# Fitting a nanobody to the helices and strands of a bacterial ABM domain protein

A binder at this site had to satisfy two kinds of chemistry at once. The target, a bacterial ABM domain-containing protein, presented strand backbone that offered hydrogen bonds among charged side chains, and beside it a helical surface where nonpolar and polar groups mingled. The binder was a 124-residue nanobody.

Target sequence: MLNIDTKQLLVVNHFEITENSQASVEALFTASEARKSLKHAVLYKGLSDNRYVLLYEVADFAEWQAKLESAAYREFVQELTPYLASDFHQEIAGLVEAVRDRETLAPTTPFMQLRHIEVPLSGIEPYLDWRRRRIFEYVKKNDLVGSFLAFHSVVSTTPGVLFVVEFSHDPVEYRNSFLTPEYQVIIKEAGHDHIKGGLNTVEYQLAVAPLALQSSH

Starting nanobody: QVQLVESGGGLVQPGGSLRLSCAASGFTFSIRVMAWFRQAPGKEREGVSWLNNIGGSTTYVDSVKDRFTISRHNANNTVYLQMNMLKPEDTAIYYCAADDNDEIPLFDFFYKYWGQGTQVTVSS

Backbone model:
């Protein structure tokens, strides 16, 4: 059964920036009041392109609404706008399961992978069973995987599987750990039996780390 | 949006060589992997080789290993397939494919952008 945790939500903003704007965007976020107010807010950038991802956590939809309405958030988006080559896309996902767990929903490691998968809801139960026996067992054996969290979208135009994967090794070494005959068979099974329309996987590197959290006063 | 154009196909004798080219144009900054596929008459399309833009490992189907070499020239967004010691069983339409995924297998179902193909015929 697809059980989505709605009491800890991951918010993901996807955007692309104009040429030569990386330093300006990273400085803007580093100095922003939004970074201070958004829980575990972290900025990642594509390995070889102008894609960016902002990730942060909210406890529920009421908190998310309050953040969207805040001066801090609105000013950040307004100041970011001249650098955007895309819309400021948003998705919200809830945790379904952790294959290799971590302390926070938002990533903190030098590298992160987002994988979006379209699975027809009519086939979701067989997919969840298959991924636990196949994909997730492979992941558990791969020591280069730092963390692996499986989410499902709560707010999107379509239901969606989202994997957030953290690693610290060189991206080439990480990529090579999935060039095995076993993994290739698993991925072909996914394409034949379970997923619709394809697989979207993008790897990112840390651009602006989250602020260190201190114990409460 | 992204356009891929193959060239360099043709008729060659067994033991000969060809160099295929695939030039990408359009919205090319989103291309992260480029690959070669081939389809022989009456057979399913199969992956031949791929290369990503961050210098990852190359993969070759066993039947072409040590005979074919994939390479990329980033300045002009072009990928090449150098094919040496050609055999009649290499006869196929060769397709260039590309995608914006960073981790994608050599399985045609997952590739978003495709060229129209170039014919390679190995015959005496």
């Amino acid at each position: 059964m697809l059980n989505i945790d709605t009491k800890q939500l991951l918010v993901v903003n996807h955007f692309e920036i104009t040429e030569n704007s990386q330093a300006s965007v990273e400085a803007l976020f580093t100095a922003s009041e939004a970074r201070k107010s958004l829980k575990h807010a972290v900025l990642y950038k594509g390995l070889s392109d102008n894609r960016y991802v902002l990730l942060y956590e909210v406890a529920d939809f009421a908190e998310w609404q309050a953040k969207l309405e805040s001066a801090a958030y609105r000013e950040f988006v307004q100041e970011l706008t001249p650098y955007l080559a895309s819309d400021f896309h948003q998705e919200i996902a809830g945790l379904v399961e952790a294959v290799r767990d971590r302390e926070t929903l938002a990533p903190t490691t030098p590298f992160m992978q987002l994988r979006h998968i379209e699975v027809p809801l009519s086939g979701i139960e067989p997919y969840l069973d298959w991924r636990r026996r196949r994909i997730f067992e492979y992941v558990k054996k791969n020591d280069l995987v730092g963390s692996f969290l499986a989410f499902h979208s709560v707010v999107s135009t379509t239901p969606g599987v989202l994997f957030v994967v953290e690693f610290s090794h060189d991206p080439v070494e990480y990529r090579n750990s999935f060039l095995t005959p076993e993994y290739q068979v698993i991925i072909k099974e996914a394409g034949h039996d379970h997923i619709k329309g394809g697989l979207n996987t993008v790897e990112y590197q840390l651009a602006v780390a989250p602020l260190a959290l201190q114990s409460s006063h | 949006q992204v356009q891929l154009v193959e060239s360099g196909g043709g008729l060659v004798q067994p033991g000969g060589s060809l160099r295929l080219s695939c030039a990408a144009s359009g919205f090319t900054f989103s291309i992260r992997v480029m690959a070669w596929f081939r389809q022989a008459p009456g057979k399913e399309r199969e992956g031949v080789s791929w290369l990503n833009n961050i210098g990852g490992s190359t993969t070759y189907v066993d039947s072409v290993k040590d005979r074919f070499t994939i390479s990329r020239h980033n300045a002009n967004n072009t990928v090449y397939l150098q094919m040496n010691m050609l055999k009649p069983e290499d006869t196929a339409i060769y397709y260039c494919a590309a995608d914006d995924n960073d981790e994608i297998p050599l399985f045609d179902f997952f590739y978003k952008y495709w060229g129209q193909g170039t014919q390679v015929t190995v015959s005496s």

Numbering is sequential along each chain, not by an antibody convention. All structures and effects came from computer prediction of the interface, not from measurement.

At the outset, the binder's CDR3 loop made most of the contacts. Its N101 and D102 hydrogen-bonded to the target's backbone around T201, its E103 paired with the target's R115, and its P105, F107, F109 and F110 lay against the surface around the target's I187 and G191. In CDR1, R32 formed a salt bridge with the target's D49. Each round was built on, and compared with, the best design so far, called the template.

## Round 1: F107->D

Exchanging F107 for aspartate left predicted binding about where it was. The CDR3 phenylalanine had rested against the target's K188 and H192, whereas the aspartate reached only K188 and formed no salt bridge. The aromatic ring therefore appeared dispensable, although the acid brought no evident benefit. The template was unchanged.

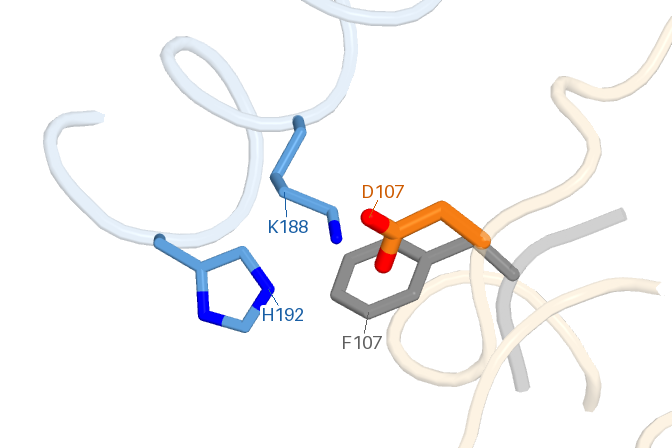
F107->D beside the target's K188 and H192, with the old side chain in gray, the new one in orange and target residues in blue. Each close-up shows one of several predicted models, with close polar atoms joined by dashes; the text counts only contacts that most of the models share.

## Round 2: S30->R and I54->P

Adding S30->R and I54->P was expected to make little difference to binding. Position 30, in CDR1, had no lasting contact with the target as either residue. In CDR2, I54 had grazed the target's L47, S48 and V172, and proline grazed only S48, so there was apparently little packing to lose. Neither substitution was kept.

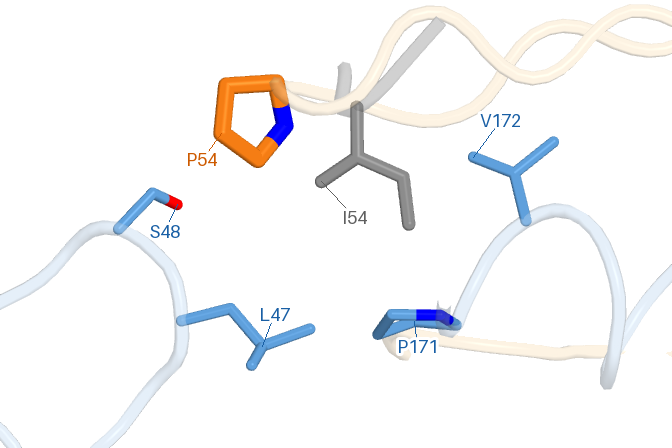
I54->P with the target's L47, S48, P171 and V172.

## Round 3: F109->M

The model suggested that F109->M enhanced recognition of the target. The phenylalanine had lain against the target's G191 and I195. Methionine retained G191 and traded I195 for K188, while the binder's F107 gained contact with the target's Q184. A flexible, unbranched side chain may have followed the helix surface more easily than a rigid ring. This variant became the template.

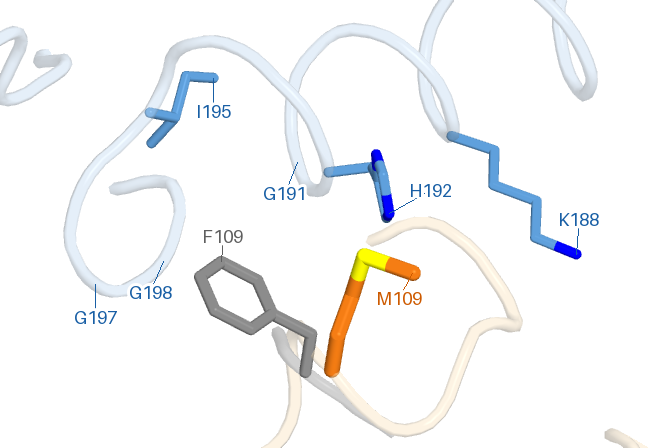
F109->M with the target's K188, G191, H192, I195, G197 and G198.

## Round 4: D102->E

The D102->E change was predicted to hurt binding severely. In the template, this CDR3 aspartate formed a salt bridge with the target's R51, touched V202 and hydrogen-bonded to the backbone of E203. Its own backbone bonded to the target's R175 and T201. The glutamate variant could not be placed reliably on the target. Since the charge was conserved, the likely problem was reach: an extra methylene would push the carboxylate out of a closely fitted network. D102 stayed.

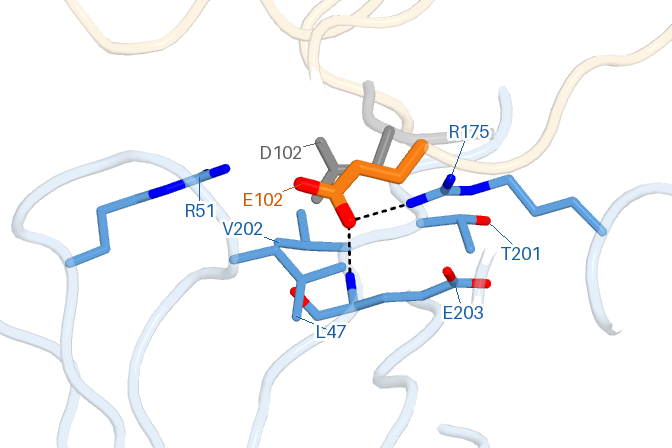
D102->E among the target's L47, R51, R175, T201, V202 and E203.

## Round 5: G56->D

In silico, G56->D lowered affinity for the target. The CDR2 glycine had only brushed the target's V172, and with aspartate the complex had no dependable arrangement. A charge beside a nonpolar valine, or the loss of glycine's backbone freedom, could have been responsible, but so faint a contact could not settle the matter. The substitution was dropped.

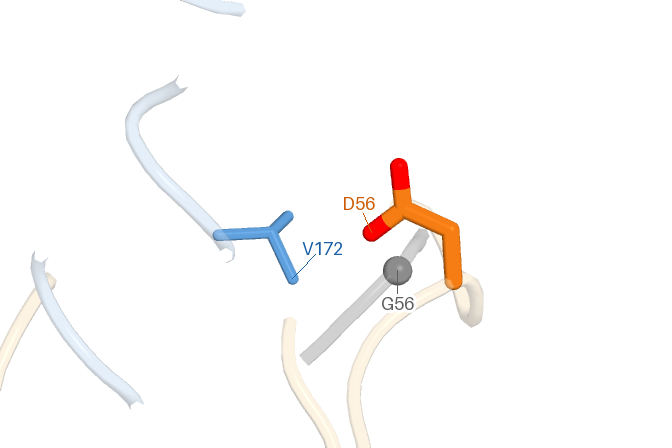
G56->D near the target's V172.

## Round 6: E103->V

With E103->V, predicted binding went down. The CDR3 glutamate had formed a salt bridge with the target's R115, hydrogen-bonded to Q113 and leaned on T201, despite the like charge of the target's E203 nearby. Valine could supply neither polar interaction, and the variant's position on the target was uncertain. The attraction to R115 probably outweighed any repulsion, and E103 was retained.

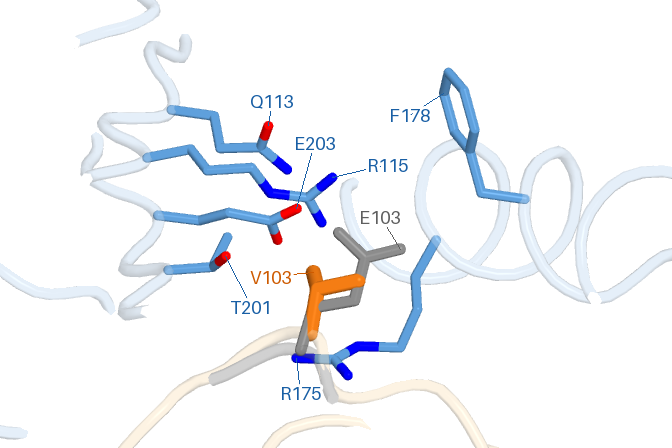
E103->V with the target's Q113, R115, R175, F178, T201 and E203.

## Round 7: R32->Y and E103->H

Putting R32->Y and E103->H into the binder was expected to make binding much weaker. R32 had paired with the target's D49, though close to the positive R51, and E103 had paired with the target's R115. Tyrosine and a mostly neutral histidine would be poor replacements in those salt bridges, and no trustworthy complex emerged. The loss could not be divided between the substitutions, and both were discarded.

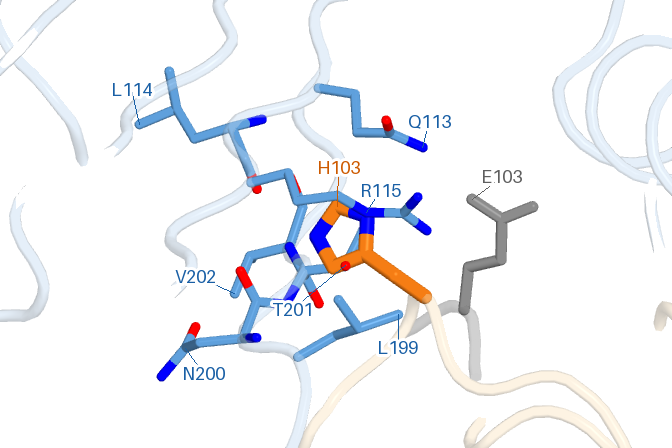
E103->H, overlaid on the template's pose, with the target's Q113, R115 and L199 through V202.

## Round 8: N101->S and P105->Y

The model indicated that N101->S with P105->Y improved recognition. Serine preserved the asparagine's hydrogen bonds to the target's backbone at L199 and T201 but gave up contact with N200. Tyrosine covered the target's I187 and L199, as proline had, and added a hydrogen bond to T201. A ring tipped with a hydroxyl plausibly suited this border between nonpolar and polar surface.

Nearby, the binder's I104 reached the target's L179, and its L106 touched Q184 and bonded to it through the backbone. E103 lost its bond to the target's Q113 but also its closeness to E203. This round did not separate the two substitutions, and both entered the template.

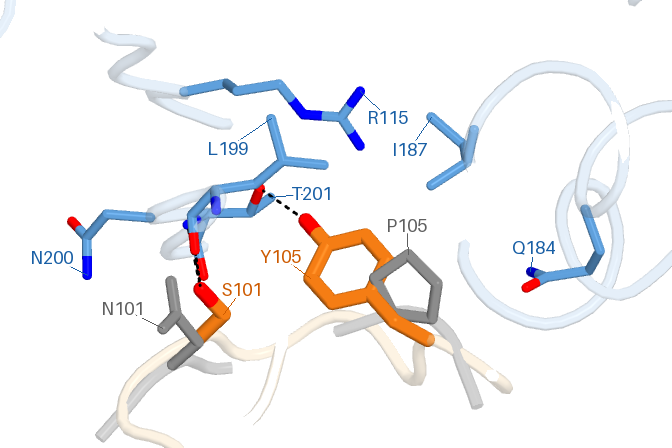
N101->S and P105->Y with the target's R115, Q184, I187, L199, N200 and T201.

## Round 9: S30->R

The S30->R change, now made alone, was predicted to help binding. Neither serine nor arginine held a persistent contact with the target, so the contacts did not explain the gain. The same substitution had shown no benefit in round 2, with I54->P and on an earlier template, so its value may have depended on context. R30 was carried forward.

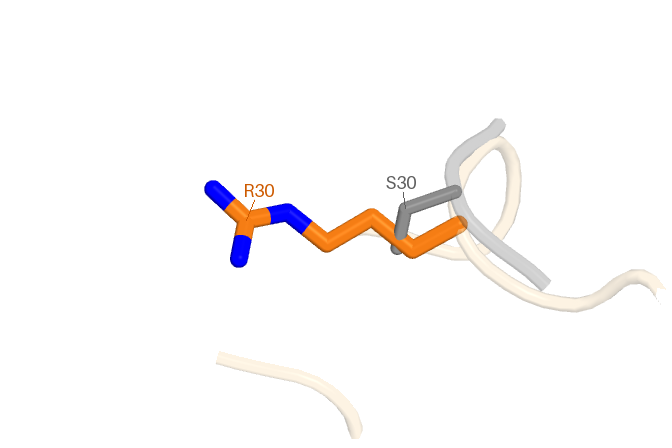
S30->R, with no target residue close enough to be drawn.

## Round 10: L106->F and F107->D

In silico, L106->F together with F107->D raised affinity. F106 kept the leucine's packing and backbone hydrogen bond with the target's Q184 and extended to L179. D107 gave up the phenylalanine's contact with Q184 but stayed against the target's K188, this time forming a salt bridge. The binder's S57, in CDR2, also gained a hydrogen bond to the target's N176.

The pair seemed to match a ring to a nonpolar patch and an acid to a lysine. F107->D alone had been neutral in round 1, but on a different template, so neither substitution could claim the gain. Both were adopted.

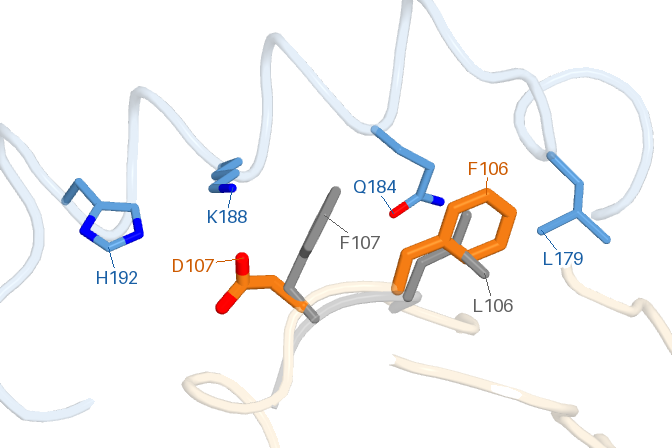
L106->F and F107->D with the target's L179, Q184, K188 and H192.

## Round 11: S57->Y and I104->M

For S57->Y with I104->M, predicted binding fell sharply. Tyrosine lay against the target's L179 but forfeited the serine's hydrogen bond to N176. Methionine only skimmed the target's L179 and Q184, where isoleucine had provided packing and a backbone hydrogen bond, respectively. The binder's R32 also lost its bond to the target's L47 backbone, although E103 gained packing against Y183. Either substitution might have unsettled the fit around L179, and neither was kept.

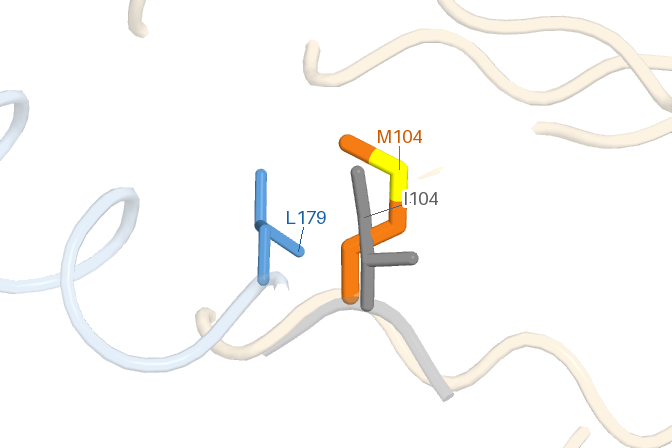
I104->M beside the target's L179.

## Round 12: F29->S and S101->N

Introducing F29->S and S101->N was expected to leave binding much the same. Position 29, in CDR1, made no sustained target contact before or after. Asparagine kept the serine's interactions with the target's T201 and added contact with N200 and a bond to the L199 backbone. The binder's R30 and R32 gained packing against the target's R51 and D49, respectively. These additions brought no net advantage, and the template stood.

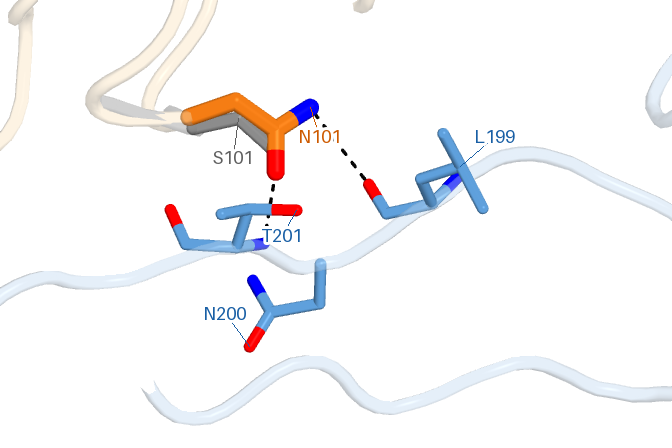
S101->N with the target's L199, N200 and T201.

## Round 13: S101->N

The model suggested that S101->N alone scarcely affected recognition. Asparagine again reached the target's L199 and N200 as well as T201, and the binder's E103 regained its bond to the target's Q113. Either small polar residue apparently served. This pointed to Y105 as the likelier source of the gain in round 8, although the template had changed since then. S101 remained.

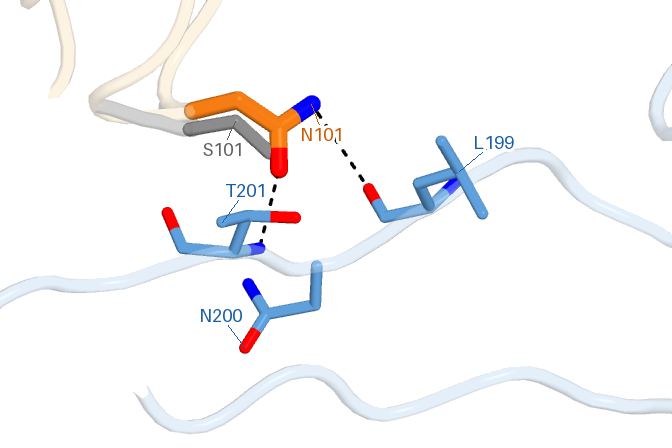
S101->N alongside the target's L199 through T201.

## Round 14: G55->N

The G55->N change was predicted to hurt binding badly. The CDR2 glycine had lightly touched the target's V172 and R175, and asparagine pressed against V172. The binder's I54 lost its backbone hydrogen bond to the target's R175, and S57 lost its bond to N176. New contacts, from I54 to the target's S48 and a salt bridge from D102 to R175, did not compensate. A side chain here probably displaced CDR2 from the helix, and glycine was retained.

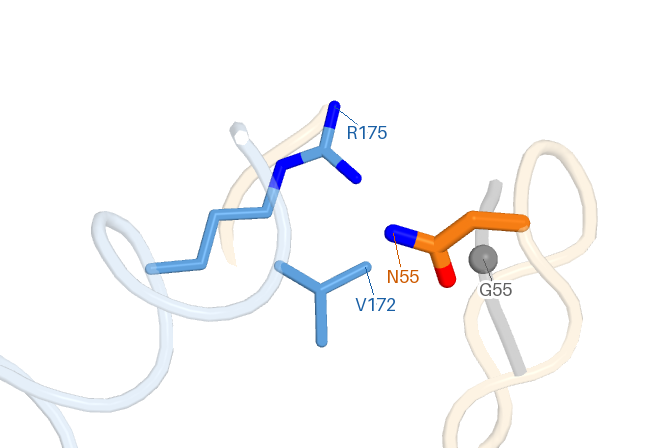
G55->N with the target's V172 and R175.

## Round 15: D100->G

In silico, D100->G hardly altered affinity. The CDR3 aspartate had hydrogen-bonded to the target's N200, while glycine made only glancing contact with T201 and V202. The binder's E103 gained packing against the target's Y183. The bond to N200 thus seemed expendable, but removing it offered no advantage, and the template kept D100.

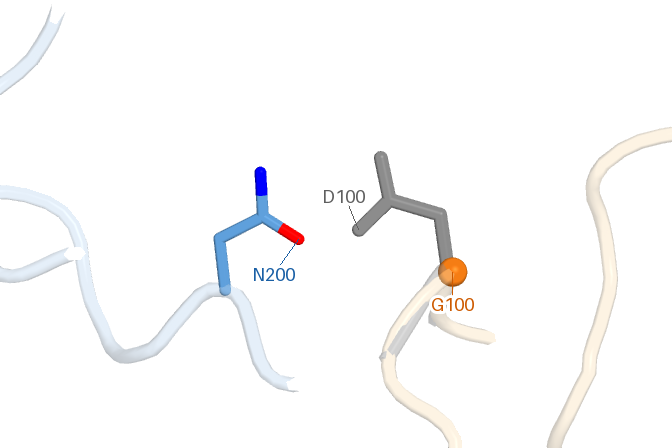
D100->G beside the target's N200.

## Round 16: S101->N and F106->I

With S101->N and F106->I, predicted binding held about level. Asparagine once more spread across the target's L199, N200 and T201. Isoleucine lost the ring's contact with the target's L179 but preserved the packing and backbone bond at Q184. The binder's E103 picked up the target's Q113 and R175, its M109 picked up K188, and its F110 let go of L199. An aromatic residue at 106 did not appear essential in this combination. The template was unchanged.

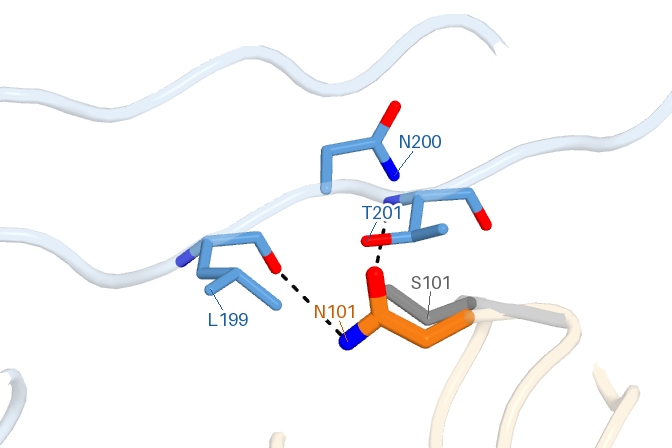
S101->N against the target's L199, N200 and T201.

## Round 17: E103->K

Placing E103->K in the binder was expected to weaken binding greatly. The glutamate had paired with the target's R115, hydrogen-bonded to Y183 and rested on T201. With lysine, no credible placement was found. Reversing the charge presumably turned attraction to R115 into repulsion, consistent with the setbacks in the valine and histidine variants, which also lacked the acid. The substitution was rejected.

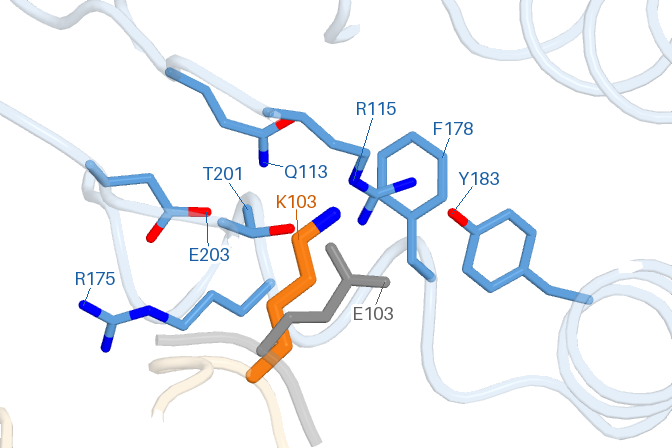
E103->K with the target's Q113, R115, R175, F178, Y183, T201 and E203.

## The final design

The best design overall was the template from round 10, carrying S30->R, N101->S, P105->Y, L106->F, F107->D and F109->M. Its predicted binding was far better than that of the starting nanobody, although confidence in the modelled interface was only moderate.

Final sequence: QVQLVESGGGLVQPGGSLRLSCAASGFTFRIRVMAWFRQAPGKEREGVSWLNNIGGSTTYVDSVKDRFTISRHNANNTVYLQMNMLKPEDTAIYYCAADDSDEIYFDDMFYKYWGQGTQVTVSS

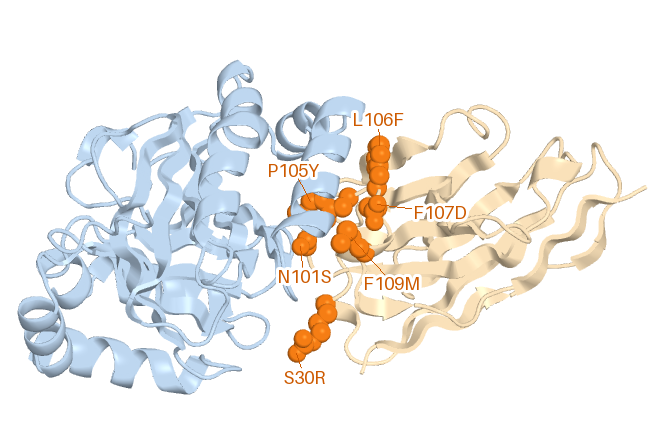
The final complex, with the target in pale blue, the binder in pale orange and side chains that differ from the start as orange spheres.

## What this target asked of a binder

The predictions favored a CDR3 anchored by two acids: aspartate at 102, fitted against the target's strand from T201 to E203, and glutamate at 103, facing the target's R115. Serine or asparagine served at 101, while the side chain at 100 mattered little.

Toward the helices, they favored methionine at 109 over the target's G191 and, as parts of paired substitutions, tyrosine at 105 across I187, L199 and T201, a nonpolar residue at 106 beside Q184, and aspartate at 107 facing K188. The binder's I104 and F110 completed this surface, though I104 was never varied alone and F110 never at all. Outside CDR3, the preferred design kept R32 opposite the target's D49 and S57 bonded to N176, both tested only in pairs, and carried R30 for reasons the contacts did not reveal.

The predictions argued against lengthening D102, removing or reversing the charge of E103, and replacing the CDR2 glycines near the target's V172, at least with asparagine at 55 or aspartate at 56. They also disfavored combining tyrosine at 57 with methionine at 104.